# Mutating a minibinder against an HphA C-terminal domain-containing protein

The target is an HphA C-terminal domain-containing protein from Morganellaceae.

Target sequence: MGIENQYIDIGQVPNAEVYFGEWAQKKPDKSDITHTVFYLGKDVTTNMPKNGTATYTVKGLSQYNGSNLLSGELVADFDSQKLNGSLSNSSLNIGIDANINNDAGFSGKATANGSVNGTTDGKFYGDAASSLAGIAKFDSDRNKDTAFGGNKQ

Starting binder: MFRSYVIRFKTEEAYEEFASEFRRFLEEVERRDDPELSAYFARVFRELIDNPSDYHATASLEEVEE

Structure prediction before any mutation:
């Protein structure tokens, strides 16, 4: 009598040891209150670009069921230290408006469908910020919590 | 190509062994930045995907569009 539905959904940033995903810690049900989005990775960037811009192609997981992958772009502006953009599927759009921090991290505001306010945080990985991963969390509507990651174009 | 995986654990004991460690990681990340701990869990996830039987688990590939 096993726990056949105890599972973790993991997305891998291509060509990187960088992962993002979803985990229902106490139940295999993503609507459970212990449901958590996460990111982690090897080789946090130590040589962040100091100027210019980079565009990242990103994918996201939010209540992922095998067919509702989010896709989008985020643009890092290393002159202004901002990370902005969005990712979406047919029913959910996640907007990101974050500041890039000294430790190759980013943090700031997230929006869901233009109306639900939340927060985002994440990290850059690899040589000269070649990859990123992060999460968006919405305390007032946790079903929209999203994990995302991707590579510089 | 983007790839995603579903990891399922074969027993409650195997799940709890992994989950207790991973829960502590997630709590620690919220309190402080630790690149070495993150790298450790990246290695764990790589092994979980590549050698899931070592964790008494299975890993199922869910290939998705780019």
């Amino acid at each position: 009598m096993g726990i056949e539905n105890q599972y973790i959904d993991i997305g891998q940033v291509p060509n990187a040891e960088v992962y993002f995903g979803e985990w229902a810690q106490k139940k295999p049900d993503k609507s459970d209150i212990t449901h958590t989005v996460f990111y982690l990775g090897k080789d946090v960037t130590t040589n962040m670009p100091k100027n210019g811009t980079a565009t990242y192609t990103v994918k996201g997981l939010s209540q992922y069921n095998g067919s509702n992958l989010l896709s989008g772009e985020l643009v890092a502006d290393f002159d202004s230290q901002k990370l902005n953009g969005s990712l979406s599927n047919s029913s959910l759009n996640i907007g990101i408006d974050a500041n890039i921090n000294n430790d190759a991290g980013f943090s700031g505001k997230a929006t869901a469908n233009g109306s639900v306010n939340g927060t985002t945080d994440g990290k850059f990985y690899g040589d000269a910020a070649s990859s990123l991963a992060g999460i968006a969390k919405f305390d007032s509507d946790r079903n929209k919590d999203t994990a995302f990651g991707g590579n510089k174009q | 190509m983007f790839r995603s995986y579903v990891i399922r654990f074969k027993t409650e004991e195997a799940y709890e062994e992994f989950a207790s460690e991973f829960r502590r990681f997630l709590e620690e990340v919220e309190r402080r930045d630790d690149p070495e701990l993150s790298a450790y869990f990246a290695r764990v996830f790589r092994e979980l995907i590549d050698n899931p039987s070592d964790y008494h688990a299975t890993a199922s590939l869910e290939e998705v569009e780019e």

All structures and binding effects here are computed, not measured.

## Step 1: S4F

Binder S4, on the first strand, only grazes target I10, G11 and Y64. In the S4F variant, the predicted interaction is strengthened, and this becomes the parent. F4 lies against target G11, F20, K59, L61 and L69, while binder F2 shifts toward target V13, P14 and V58. The ring probably covers a largely nonpolar patch that serine cannot fill.

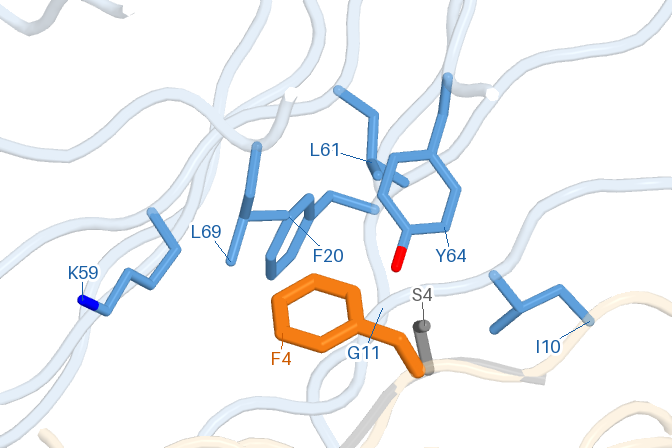
S4F near target G11, F20, K59, L61 and L69, with the old side chain gray, the new one orange and target residues blue. The close-ups each come from a single predicted structure, whose polar contacts are dashed; only those that persist from model to model count as bonds in the text.

## Step 2: F2I

Binder F2 spans target V13, P14, F20, V58, K59, G149 and G150. The binder with F2I is predicted to underperform the parent badly. I2 keeps only P14, F20 and K59. Hydrophobicity alone seems insufficient here, as a compact, branched side chain covers less surface than a flat ring.

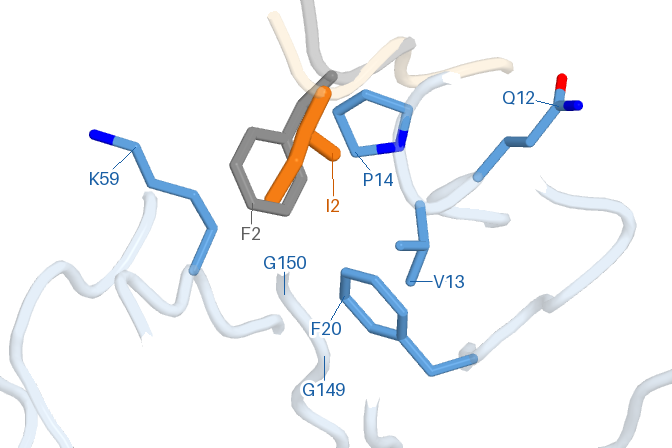
F2I with target V13, P14, F20, K59, G149 and G150.

## Step 3: V6R+A19V

Binder V6 rests on target Y7, and A19, in the first helix, on target W23. The pair gives roughly equal predicted affinity, so the parent stays. R6 adds a salt bridge to target D9 and a hydrogen bond to the target Y64 backbone, but approaches the positive target K30. V19 adds target I8, while binder Y15 leaves target W23. Gains and losses may cancel.

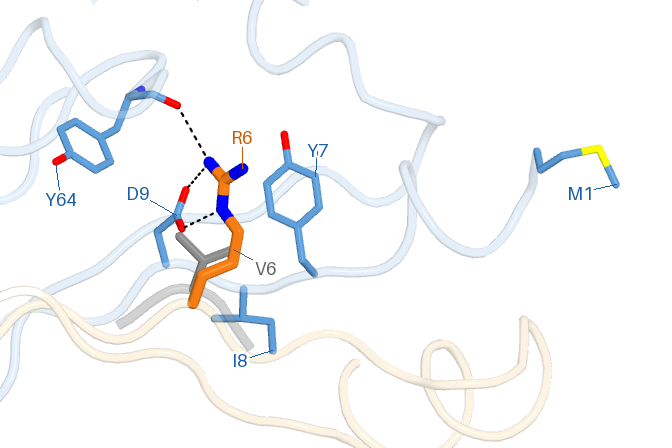
V6R with target Y7, D9 and Y64.

## Step 4: I7W

Binder I7 makes a backbone hydrogen bond with target I8. Introducing I7W lowers the predicted affinity. W7 keeps that bond and reaches target I10, but binder Y15 and F22 lose target W23 and L40, respectively. The bulky indole may nudge the first helix out of place.

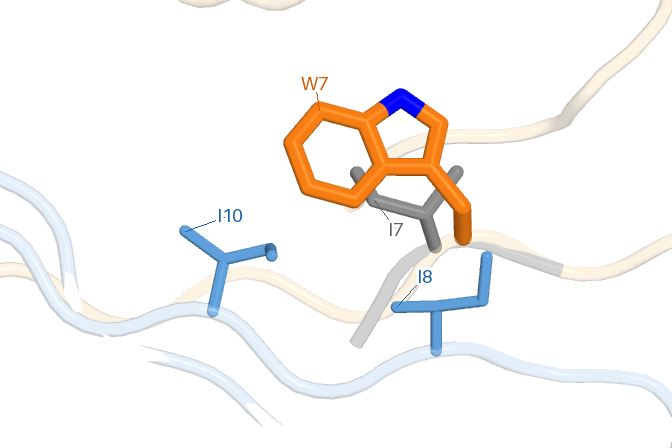
I7W with target I8 and I10.

## Step 5: K10F+D50E

Neither binder K10, in a loop, nor D50, in the second helix, has a lasting target contact. With both mutations in place, predicted binding falls sharply. F10 just brushes target I3, E50 makes no stable contact, and binder Y5 loses a hydrogen bond to target Q12. These small changes do not explain so large a drop.

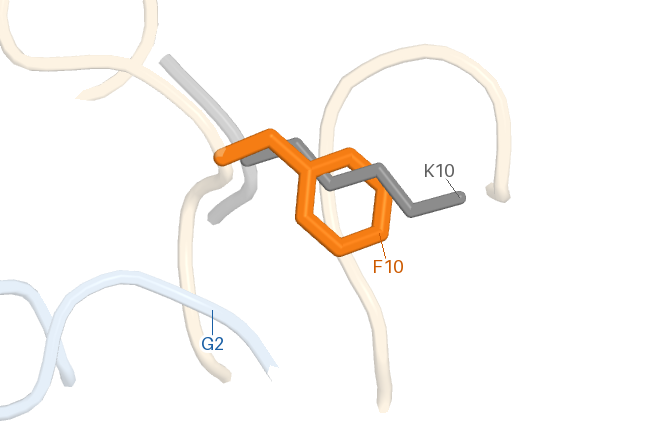
K10F near target G2.

## Step 6: F4D+F41R

Binder F4 covers the patch around target F20, L61 and L69, while F41, in the second helix, leans on target L40. In this variant, the modelled interaction is greatly weakened. R41 still touches L40. D4 hydrogen-bonds to the target I10 backbone, but abandons the patch and sits near the negative target D9. Lost packing and charge repulsion are plausible causes, though F41R may contribute.

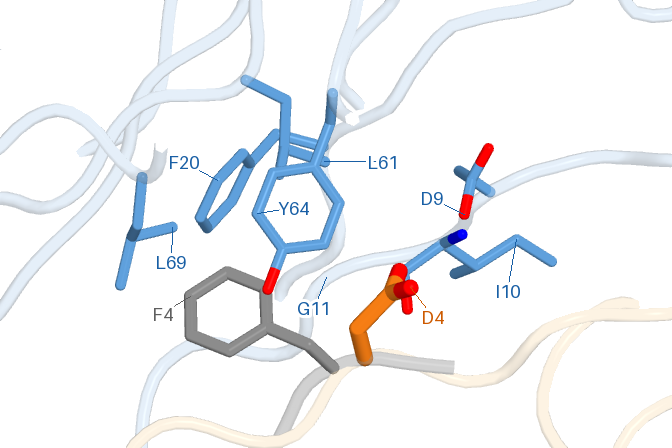
F4D with target D9, I10, F20, L61 and L69.

## Step 7: A42D

Binder A42, in the second helix, nestles against target Y19 and G41. The binder with A42D is predicted to underperform the parent. D42 holds no lasting contact, and binder F22 loses target L40. A snug site that suits a methyl group probably cannot accommodate a larger, charged group that needs water.

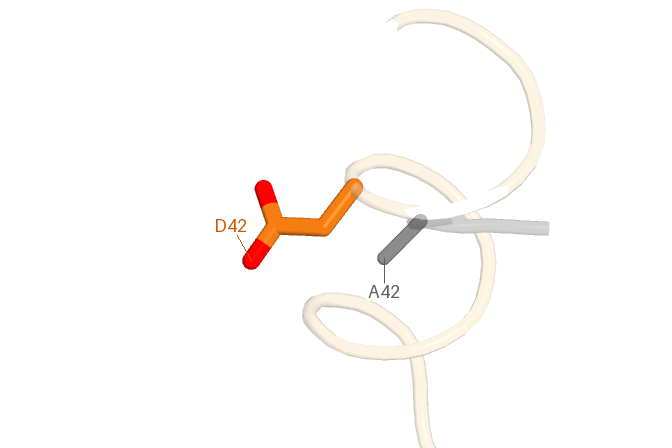
A42D, with the old binder overlaid on the new pose and no target residue close enough to draw.

## Step 8: F9D+L48A

Binder F9 hydrogen-bonds through its backbone to target Q6 and packs against target Q6 and I8, while binder L48 skims target I10. The result is a large loss of predicted affinity. The variant cannot be placed reliably on the target, so its contacts are unknown. Removing two large hydrophobic side chains could damage the interface, the binder's own core, or both.

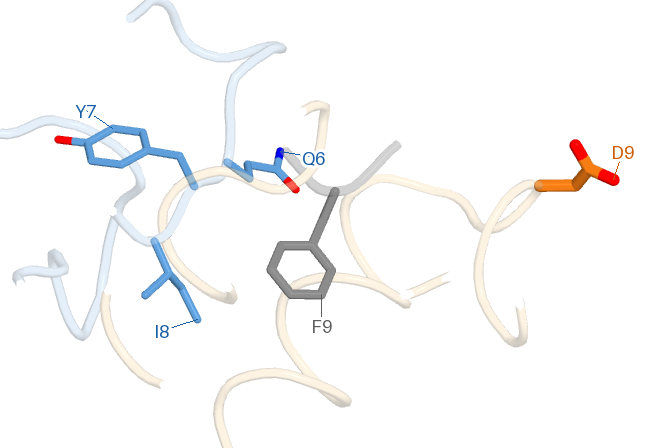
F9D overlaid on the parent's pose, with target Q6, Y7 and I8.

## Step 9: E12N+Y15T

Binder E12 contacts target Q6, including through a backbone hydrogen bond. Binder Y15 touches target Q6, Y7 and W23 and hydrogen-bonds to the target A24 backbone. Introducing both mutations lowers the predicted affinity steeply. N12 moves to target I3, and T15 retains only Q6. Threonine is likely too short to replace tyrosine, but E12N may share the cost.

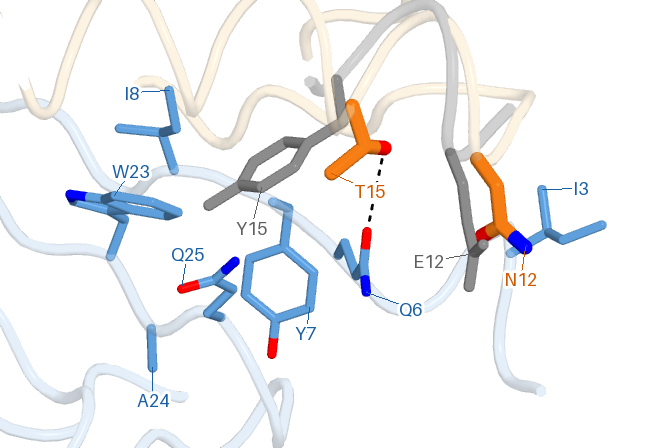
E12N+Y15T with target I3, Q6, Y7, W23 and A24.

## Step 10: F41M

Binder F41 contacts only target L40. With F41M in place, predicted binding stays about level, and the parent is kept. M41 touches the same leucine, suggesting that this contact needs no aromatic ring.

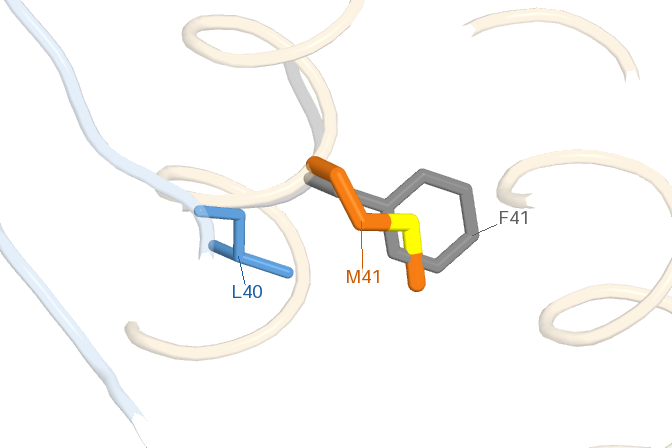
F41M with target L40.

## Step 11: K10F+F41A

Binder K10 has no persistent target partner, and F41 sits against target L40. In this variant, the predicted interaction is strengthened, making it the new parent. F10 grazes target I3, and A41 still reaches L40. Binder F22 trades L40 for target I8, F25 also leaves L40, and binder R23 gains packing on target Q25.

A smaller residue at 41 may let the helices settle differently. K10F also appears in the poor variant of step 5, so its partner mutation seems to matter, but neither mutation here is tested alone.

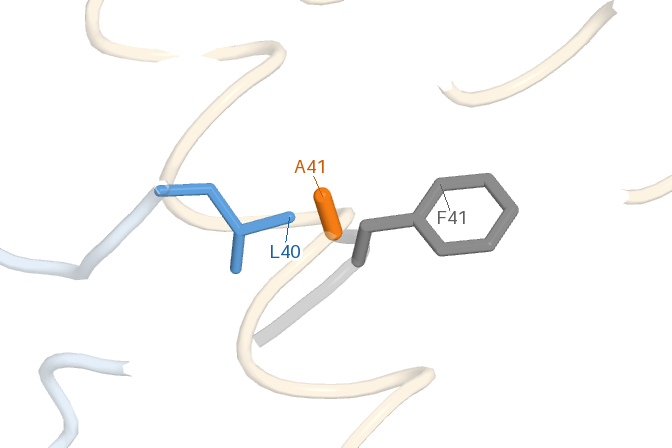
F41A with target L40.

## Step 12: V6R+S38H

Binder V6 touches target Y7, and S38, in the second helix, hydrogen-bonds to the target G41 backbone. The binder with V6R+S38H is predicted to underperform the parent. R6 again engages target D9 and Y64, while H38 exchanges the G41 bond for target V44 packing and a hydrogen bond to target Y125. Binder Y15, F22 and R23 each lose a contact, so the new bonds may come at the expense of the first helix's fit.

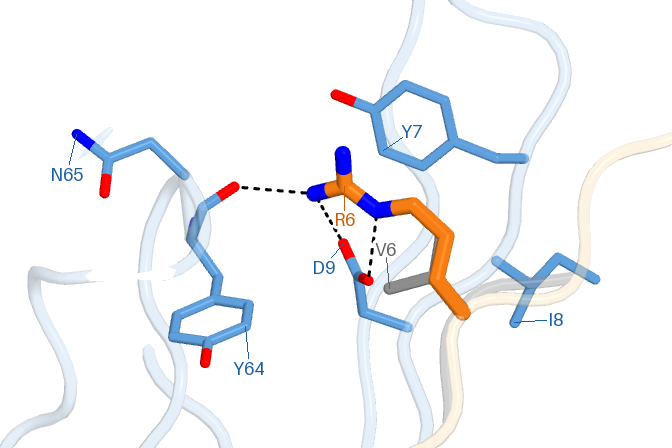
V6R with target Y7, D9 and Y64.

## Step 13: A19V+E47S

Binder A19 sits on target W23, while E47, in the second helix, has no regular target contact. This pair brings a loss of predicted affinity. V19 stays on W23 and S47 remains unengaged, but binder F22 slips from target I8 to L40, and binder E30 loses its salt bridge with target K137. Valine may shift the helix, although the cause is unclear, given the level result in step 3.

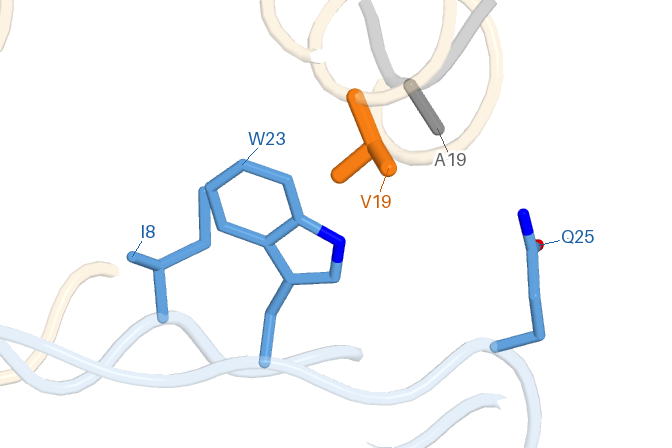
A19V with target I8, W23 and Q25.

## Step 14: V6R+Y15F

Binder V6 contacts target Y7, while Y15 packs against target Q6 and W23 and hydrogen-bonds to the target A24 backbone. Introducing V6R+Y15F lowers the predicted affinity. R6 pairs with target D9 but nears target K30. F15 adds target I8 and Q25, yet lacks the A24 bond, and binder E30 parts from target K137. The missing hydroxyl could matter, though its effect is not isolated.

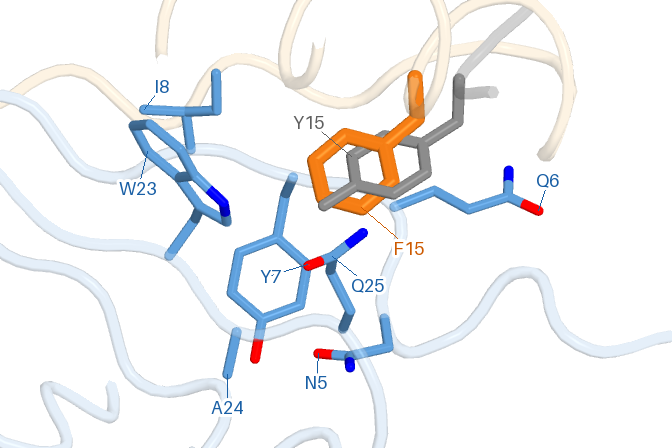
Y15F with target Q6, I8, W23, A24 and Q25.

## Step 15: V6R+E66R

Binder V6 lies on target Y7, and the C-terminal E66 on target P14. With both arginines in place, predicted binding falls. R6 again bridges to target D9, and R66 adds target T57 and hydrogen bonds to target N151 and K152. Binder F22, R23 and I49 lose contacts with target I8, Q25 and Y19, respectively. Polar bonds at a probably exposed chain end may not repay that lost packing.

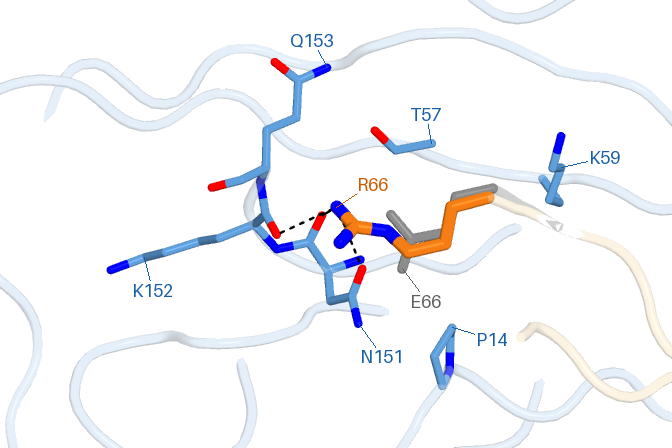
E66R with target P14, T57, N151 and K152.

## Step 16: A19V+S38H

Binder A19 meets target W23, and S38 hydrogen-bonds to the target G41 backbone. In this variant, the modelled interaction is much weaker. V19 keeps W23, but H38 only brushes target Y39, L40, G41 and Y125. Binder F22, R23 and E30 lose target I8, Q25 and K137, respectively. Enlarging a small residue on each helix may prevent close seating.

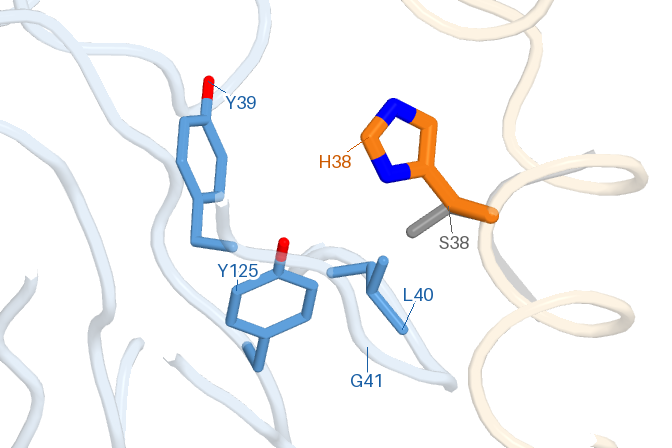
S38H with target Y39, L40, G41 and Y125.

## What this target wants from a binder

The best design is the step 11 variant, S4F+K10F+F41A. It is predicted to bind far better than the starting binder, with a confidently modelled interface.

Final binder: MFRFYVIRFFTEEAYEEFASEFRRFLEEVERRDDPELSAYAARVFRELIDNPSDYHATASLEEVEE

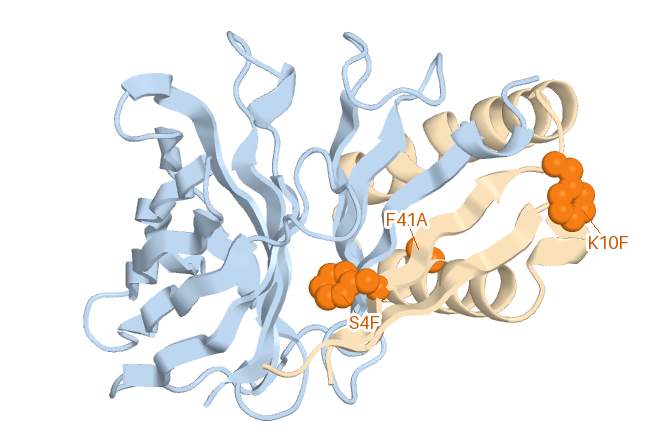
The final complex, with the target pale blue, the binder pale orange and the mutated side chains as orange spheres.

The predictions favor a binder strand whose backbone pairs with target Q6, I8, I10 and Q12, with phenylalanines at binder positions 2 and 4 covering the surface around target F20 and K59. These two rings have direct support from single mutations. Isoleucine is preferred to tryptophan at binder 7, and paired mutations suggest keeping F9 and Y15.

The first helix covers target W23 with binder Y15, A19, F22, R23 and L26. In the second, binder F45 spans target I10, Y19, F38 and L40. The models favor keeping binder A42 small and uncharged and, less certainly, retaining A19 and S38. Position 41 needs no ring, and alanine does well there alongside F10.

The predictions argue against acidic residues at hydrophobic contacts and extra bulk where the fit is already close. New polar contacts are no guarantee either: V6R forms its salt bridge every time, yet no variant carrying it improves predicted binding.